The target is a bacterial PTS EIIA type-2 domain-containing protein, with the sequence: MQLKISEYLRPEAIIMEIKAKDKIAAINELVDHMVRNKLVSNGEEFVKALAKRENLESTGIGDGIAIPHARTNAVEDLILAFARSPKGIDFSSIDGKPSHIIFLIASPEGKKSEYIMALAKLSRFLRKHAVRELLRNAKDPVDVMDIVKKNEE

The starting design is a 90-residue minibinder: SEEEEKEEVKRLARKALKLAREYAEIKEKGGDDSLYPETKEAKEELAEILKKVGLEEYAEVVEEKEYWLKERPGNTASIIEILAEVLEGI

Co-folded model of the target and the binder:
């Protein structure tokens, strides 16, 4: 089965300007947004899983990108969320620089194959400089969705 | 044979996992990179067999640069663990 990350990202899970200044605040703000938009019901459990994973080893992978991720039954299926921080967020990134593009991935425990494929595809997608530039200049959530759809293959 | 190829995939996945875990443990304790070359080779060997048997999407999981072995060995070990569990079911 060919996995397309655009199928798991909803416009309602997109924050064009996240206010958080550190990685745990960013996770809380993203999850709160998803709860307000009825994408996740147990926000507390979801934050706990993401924070636990982040605290083991930072997901700030450099080039302005962080990919907070966790397997947790707080979500019912593989789900992605996106946030952009114009000022940057301290994710303790590999290159020591702030993260401006945050992509969150989560799945229930039983969706192992989909989870690792989505994480790999997303990481490969975000390593393309042209894609990062498009995302930083995206105007709204629909634009983000179009960029993902056009460049995920 | 197909059975022999499936067993080779599983064997190489277990090898890569064992090395990735050992390396991550050493790095967590402030240790050196002495296991880096062998762990990198094991990951590459796993990726090659996965491509050979038509499991290219799984090979991409192993080749992903975001889980750079030296910089985030714990992330690398975690992903290989999940992959190894998936591959045990083939």
């Amino acid at each position: 089965m060919q996995l397309k990350i655009s199928e798991y990202l909803r416009p309602e899970a997109i924050i064009m300007e996240i206010k958080a200044k550190d990685k745990i605040a960013a996770i809380n703000e993203l999850v709160d947004h998803m709860v307000r938009n009825k994408l996740v019901s147990n926000g507390e459990e979801f934050v706990k899983a993401l924070a636990k994973r982040e605290n083991l080893e930072s997901t700030g992978i450099g080039d302005g990108i962080a990919i907070p991720h966790a397997r947790t039954n707080a979500v019912e299926d593989l789900i992605l969320a996106f946030a952009r921080s114009p000022k940057g967020i301290d994710f303790s990134s590999i290159d020591g620089k702030p993260s401006h593009i945050i992509f969150l991935i989560a799945s229930p425990e039983g969706k192992k194959s989909e989870y690792i494929m989505a994480l790999a595809k997303l990481s490969r997608f975000l390593r393309k400089h042209a894609v990062r530039e498009l995302l930083r200049n995206a105007k709204d959530p629909v634009d983000v969705m179009d960029i993902v759809k056009k460049n995920e293959e | 044979s197909e059975e022999e190829e499936k067993e080779e995939v599983k064997r190489l996945a277990r090898k890569a996992l064992k090395l990735a875990r050992e390396y991550a443990e050493i790095k967590e304790k402030g240790g050196d990179d002495s296991l880096y070359p062998e762990t990198k080779e094991a990951k590459e060997e796993l990726a090659e067999i996965l491509k050979k048997v038509g499991l290219e999407e799984y090979a991409e999981v192993v080749e992903e640069k975001e889980y750079w072995l030296k910089e985030r060995p714990g992330n690398t070990a975690s992903i290989i663990e999940i992959l190894a569990e998936v591959l045990e079911g083939i």

The site centres on a helical stretch of the target, where hydrophobic Ile116, Met117, Leu119 and Ala120 lie between positively charged Lys112, Arg124 and Arg127. Nearby loops supply the target's Glu57, Ser58 and Ile94. The binder meets this surface with its third and fourth helices and the loop joining them.

Every structure and outcome here is predicted by computer, and none is measured. Each round modifies the incumbent, the best design so far.

## Round 1: Position 79

Changing binder Ile79 to Leu is expected to reduce affinity sharply. Isoleucine rests against the target's Leu119, while the variant cannot be placed reliably. The side chains are equal in size, so the branching pattern may matter.

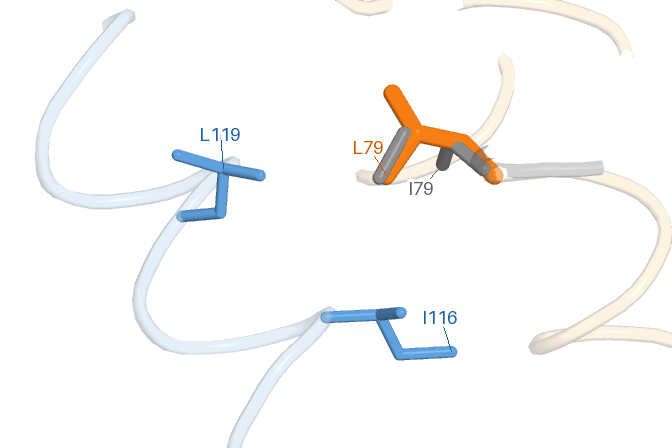
Ile79 to Leu overlaid on the earlier pose, with the old side chain gray, the new one orange and target Ile116 and Leu119 blue. These views use one predicted model apiece and draw its polar contacts as dashes; the text counts only contacts that most of the models share.

## Round 2: Positions 64 and 67

With Glu64 to Ala and Tyr67 to Gln, predicted affinity plunges. Binder Glu64 forms a salt bridge with the target's Arg127, whereas Tyr67 has no consistent partner. Losing the charge pair is a plausible cause, but the changes come together and leave no trustworthy pose to inspect.

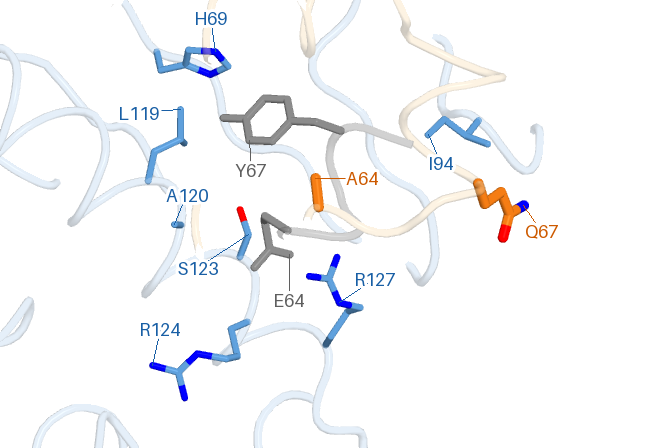
Glu64 to Ala and Tyr67 to Gln overlaid on the earlier pose, near target Ser123, Arg124 and Arg127.

## Round 3: Position 75

Asn75 to Ser is predicted to be very harmful. The binder's asparagine hydrogen-bonds to the target's Arg53 and the backbone of Ser58, and its own backbone bonds to target Glu57. Shorter serine might fail to maintain that network here, though the variant's placement is too uncertain to tell.

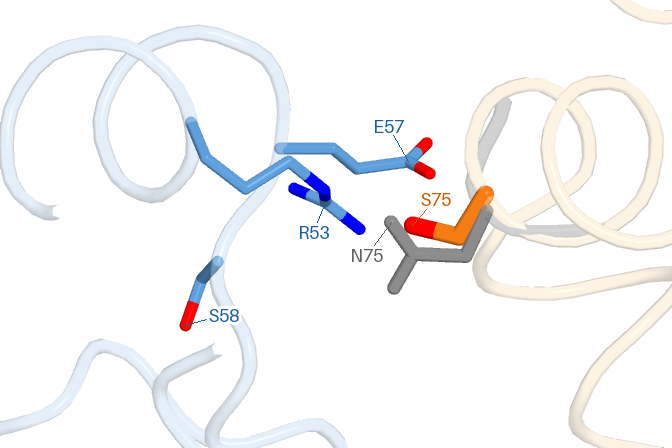
Asn75 to Ser overlaid on the earlier pose, beside target Arg53, Glu57 and Ser58.

## Round 4: Position 72

The modelled interface deteriorates badly with Arg72 to Ile, and no dependable pose emerges. From the binder's loop, arginine lies against the target's Glu57 and Ile94 and hydrogen-bonds to the backbones of Ser58 and Ser92. Isoleucine has neither that reach nor side-chain hydrogen-bond donors, which probably explains the loss.

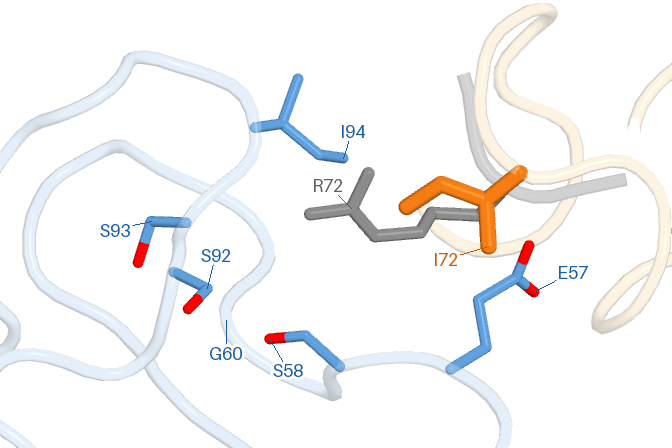
Arg72 to Ile overlaid on the earlier pose, among target Glu57, Ser58, Ser92 and Ile94.

## Round 5: Positions 65 and 86

Lys65 to Tyr with Val86 to Glu is expected to enhance affinity. Binder position 65 trades a positive charge beside the target's Arg127 for a ring against Leu119. Glu86 retains valine's contact with target Lys112 and hydrogen-bonds to Ser113. Elsewhere, binder Glu64 gains contact with target Ala120, and binder Trp68 with Ile94 and Ser123. Either change could be responsible, and both enter the incumbent.

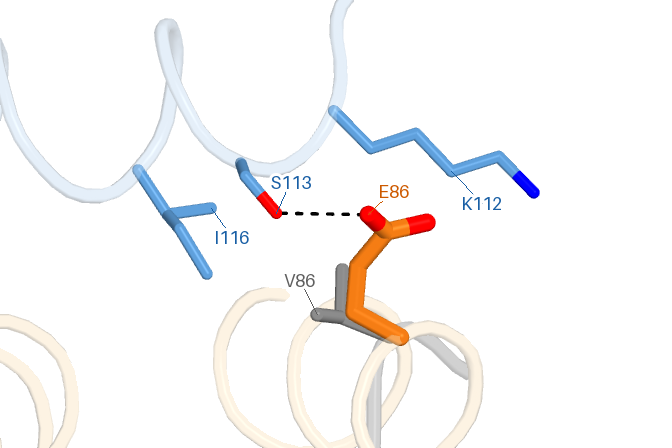
Val86 to Glu beside target Lys112, Ser113 and Ile116.

## Round 6: Positions 65 and 67

Combining Tyr65 to Ile with Tyr67 to Glu greatly decreases predicted affinity. In the incumbent, these binder rings lie against the target's Leu119 and Arg127 respectively. Glutamate might seem a natural partner for arginine, yet the variant finds no convincing pose. One or both aromatic surfaces may be needed.

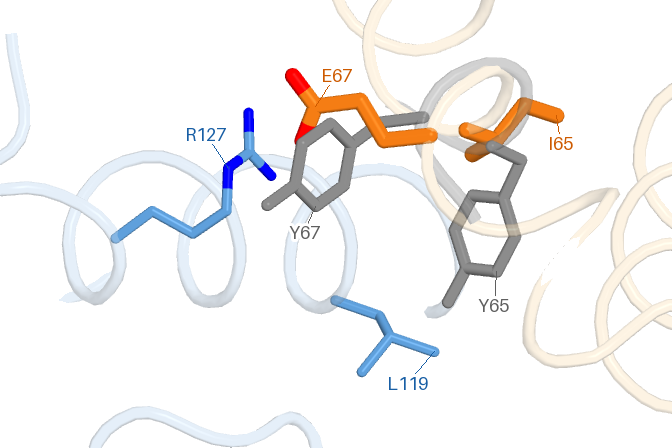
Tyr65 to Ile and Tyr67 to Glu overlaid on the earlier pose, near target Leu119 and Arg127.

## Round 7: Positions 57 and 86

Glu57 to Tyr and Glu86 to Asn are together predicted to be very harmful. Binder Tyr57 still touches the target's Gln2 and Met117, while Asn86 keeps the bond to Ser113 but loses Lys112. That small difference hardly explains the drop, though removing two negative charges opposite a positive surface may contribute.

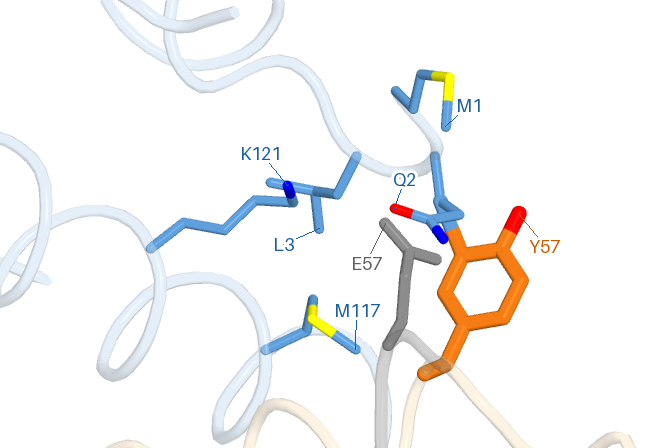
Glu57 to Tyr near target Gln2, Met117 and Lys121.

## Round 8: Positions 17 and 75

With Leu17 to Ala and Asn75 to Ser, predicted affinity increases, and both changes are kept. Binder position 17, in the first helix, has no lasting target contact in either form. Ser75 preserves asparagine's bonds to the target's Arg53 and Glu57 and adds a side-chain bond to that glutamate, while binder Arg72 settles against target Ser58.

The same serine fared badly in round 3, so its effect apparently depends on Ala17, the round 5 changes, or both.

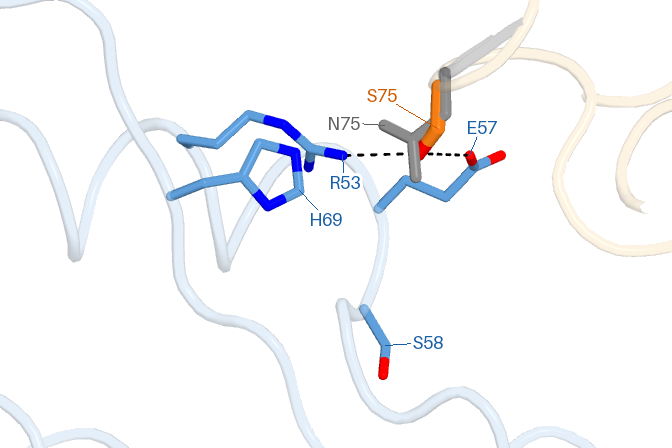
Asn75 to Ser beside target Arg53, Glu57, Ser58 and His69.

## Round 9: Position 71

Glu71 to Ser is predicted to be harmless, but without a gain the incumbent stays. Both binder side chains touch the target's Ile94, suggesting that this contact needs neither glutamate's length nor its charge.

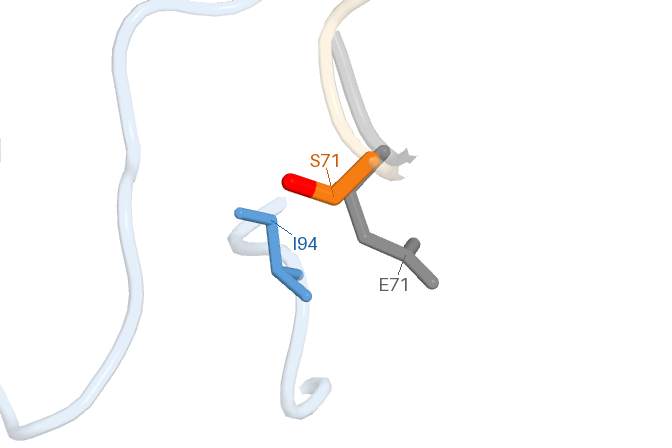
Glu71 to Ser next to target Ile94.

## Round 10: Position 20

Ala20 to Ser leaves predicted affinity about the same and is not adopted. Neither residue holds a contact with the target, and the binder's first helix seems to tolerate the added hydroxyl.

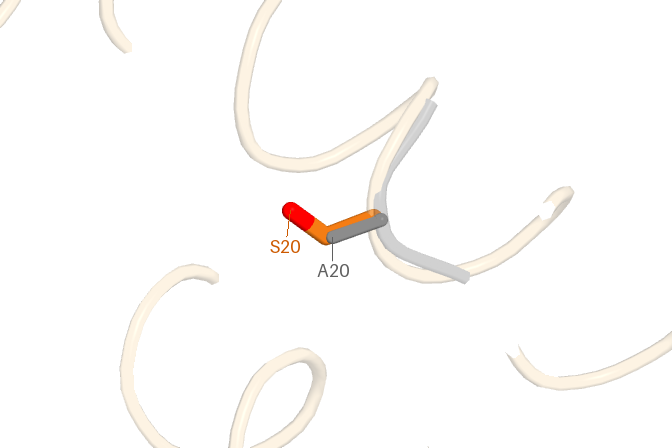
Ala20 to Ser, with no target residue close enough to draw.

## Round 11: Positions 57 and 64

Glu57 to Ala plus Glu64 to Ala is expected to reduce affinity. Binder Glu57 by now reaches the target's Gln2, Leu3 backbone and Lys121, but alanine keeps only the Met117 contact. Ala64 still touches target Ala120 and Arg124, while losing the Arg127 salt bridge and the Ser123 hydrogen bond. Binder Trp68 loses its bond to Ser123 too. These polar losses probably matter, although the two changes cannot be separated.

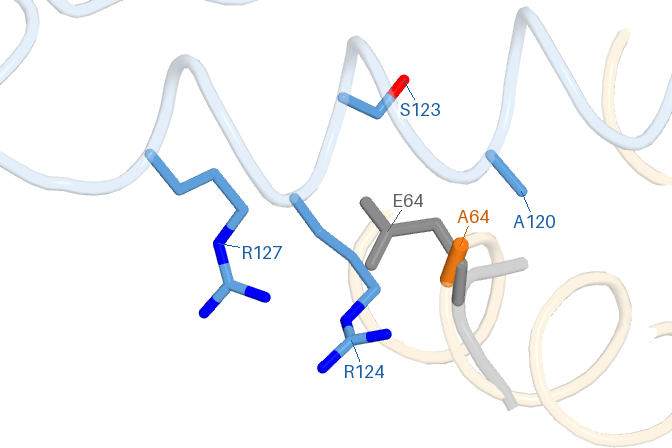
Glu64 to Ala facing target Ala120, Ser123, Arg124 and Arg127.

## Round 12: Position 64

Predicted affinity decreases with Glu64 to Met alone. Methionine covers the target's Ala120, Ser123, Arg124 and Arg127, but cannot reproduce glutamate's salt bridge or hydrogen bond. Binder Trp68 also loses target Ile94 and Arg127, and now merely touches Ser123. Filling the space appears insufficient without the carboxylate.

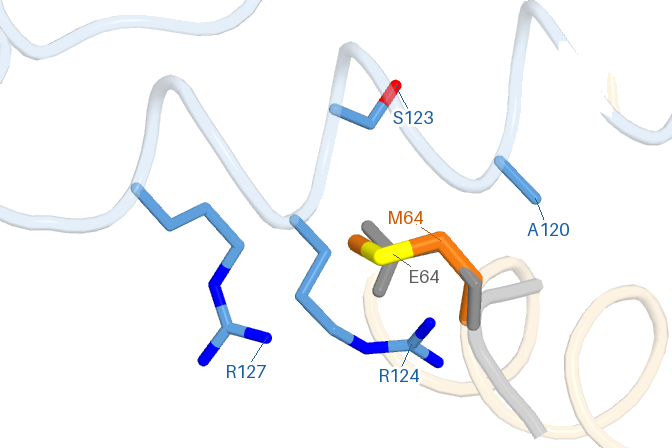
Glu64 to Met against target Ala120, Ser123, Arg124 and Arg127.

## Round 13: Positions 68 and 72

With Trp68 to Arg and Arg72 to Met, the modelled interface deteriorates severely. The binder's tryptophan spans the target's Ile61, Ile94 and Arg127. Its replacement bonds to the Ser123 backbone but puts a positive charge beside Arg127. Met72 gives up arginine's bonds to the target backbone at Ser58, Gly60 and Ser92, touching Asp63 instead.

The binder shifts, separating its Ser75 from target Arg53 and its Ile82 from target Arg71. Repulsion and lost anchoring may both contribute.

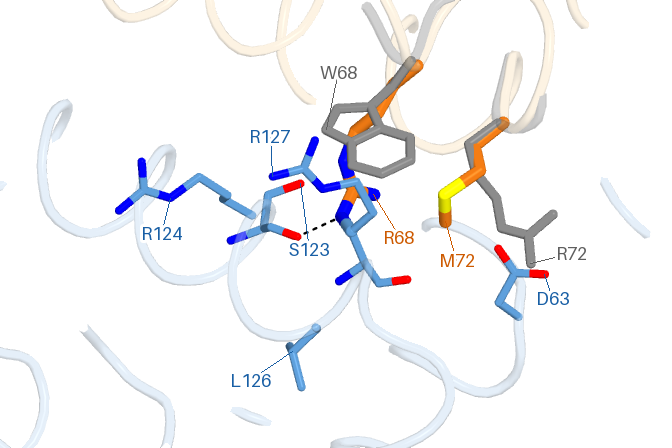
Trp68 to Arg and Arg72 to Met near target Asp63, Ser123 and Arg127, with the old binder overlaid on the new pose.

## Round 14: Position 86

Reverting Glu86 to Val barely alters predicted affinity, so glutamate stays. Valine touches the target's Lys112 and Ser113 without the hydrogen bond. That bond therefore looks dispensable, hinting that binder Tyr65 mattered more in round 5, although the background has since changed.

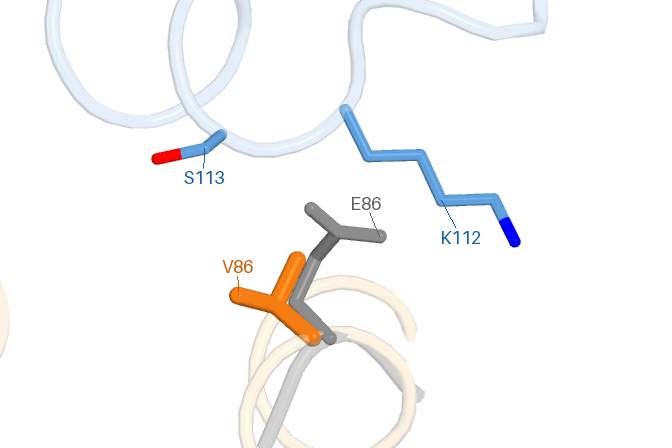
Glu86 to Val beside target Lys112 and Ser113.

## Round 15: Position 43

The modelled interface improves with Lys43 to Met, which joins the incumbent. This position in the binder's second helix has no persistent target contact before or after, so contacts do not explain the gain. An effect on the binder's own fold is possible.

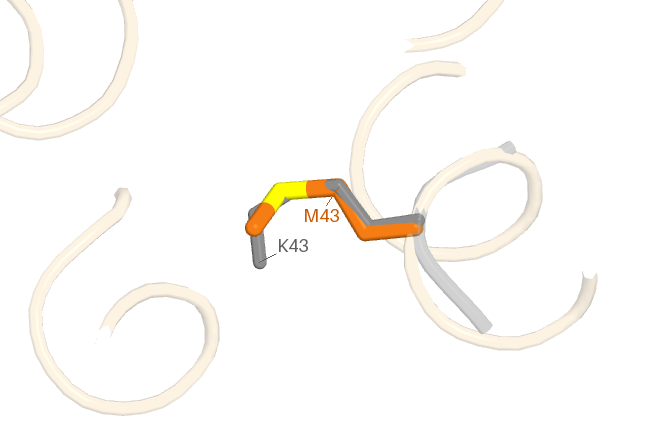
Lys43 to Met, with no target residue within drawing range.

## Round 16: Positions 71 and 83

Glu71 to Pro with Leu83 to Trp is expected to reduce affinity greatly. Binder Pro71 still touches the target's Ile94, and Trp83 extends leucine's Ile116 contact to Ser113 and Met117. However, binder Tyr58 loses target Ser113, and binder Glu57 loses its Lys121 salt bridge. The bulky ring may crowd its neighbours, or proline may distort the helix end.

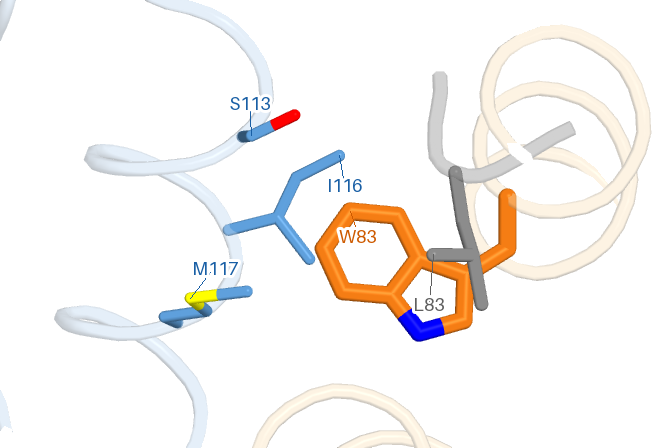
Leu83 to Trp against target Ser113, Ile116 and Met117.

## The final design

The best design comes from round 15: SEEEEKEEVKRLARKAAKLAREYAEIKEKGGDDSLYPETKEAMEELAEILKKVGLEEYAEVVEEYEYWLKERPGSTASIIEILAEELEGI

It carries Leu17 to Ala, Lys43 to Met, Lys65 to Tyr, Asn75 to Ser and Val86 to Glu. Its interface is confidently modelled, and its predicted affinity is far above the starting design's.

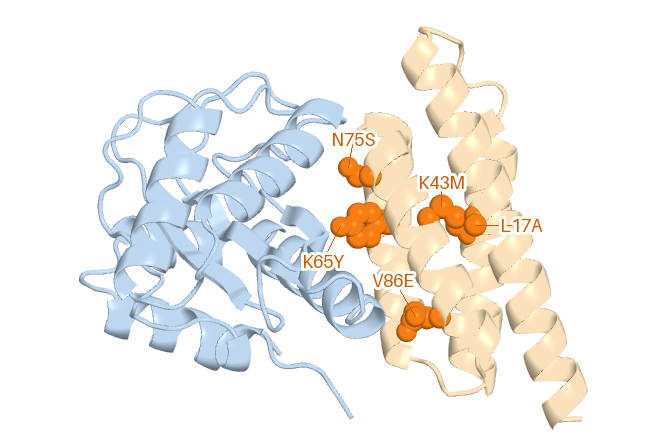
The final complex, with the target pale blue, the binder pale orange and changed side chains as orange spheres.

## What this target wants

The predictions favor a hydrophobic centre, with binder Val61, Ile79, Ile82 and Leu83 around the target's Ile116, and binder Tyr65 against Ala120. Acidic binder residues border it: Glu57 and Glu60 pair with the target's Lys121, Glu64 with Arg124 and Arg127, and Glu85 with Lys112. Of these, Glu64 has the most direct support.

Near the target's loops, they favor the long hydrogen-bond donor Arg72, the broad ring of Trp68 and a small polar residue at binder position 75, chosen to suit the surrounding sequence. Binder position 71 accepts Glu or Ser, and position 86 Glu or Val.

They argue against removing the charge at 64, replacing Arg72 with a hydrophobic residue, or even swapping Ile79 for Leu. Extra bulk at 83, proline at 71, loss of the tyrosines at 65 and 67, and positive charge beside the target's Arg127 also look risky, though that evidence comes from paired changes.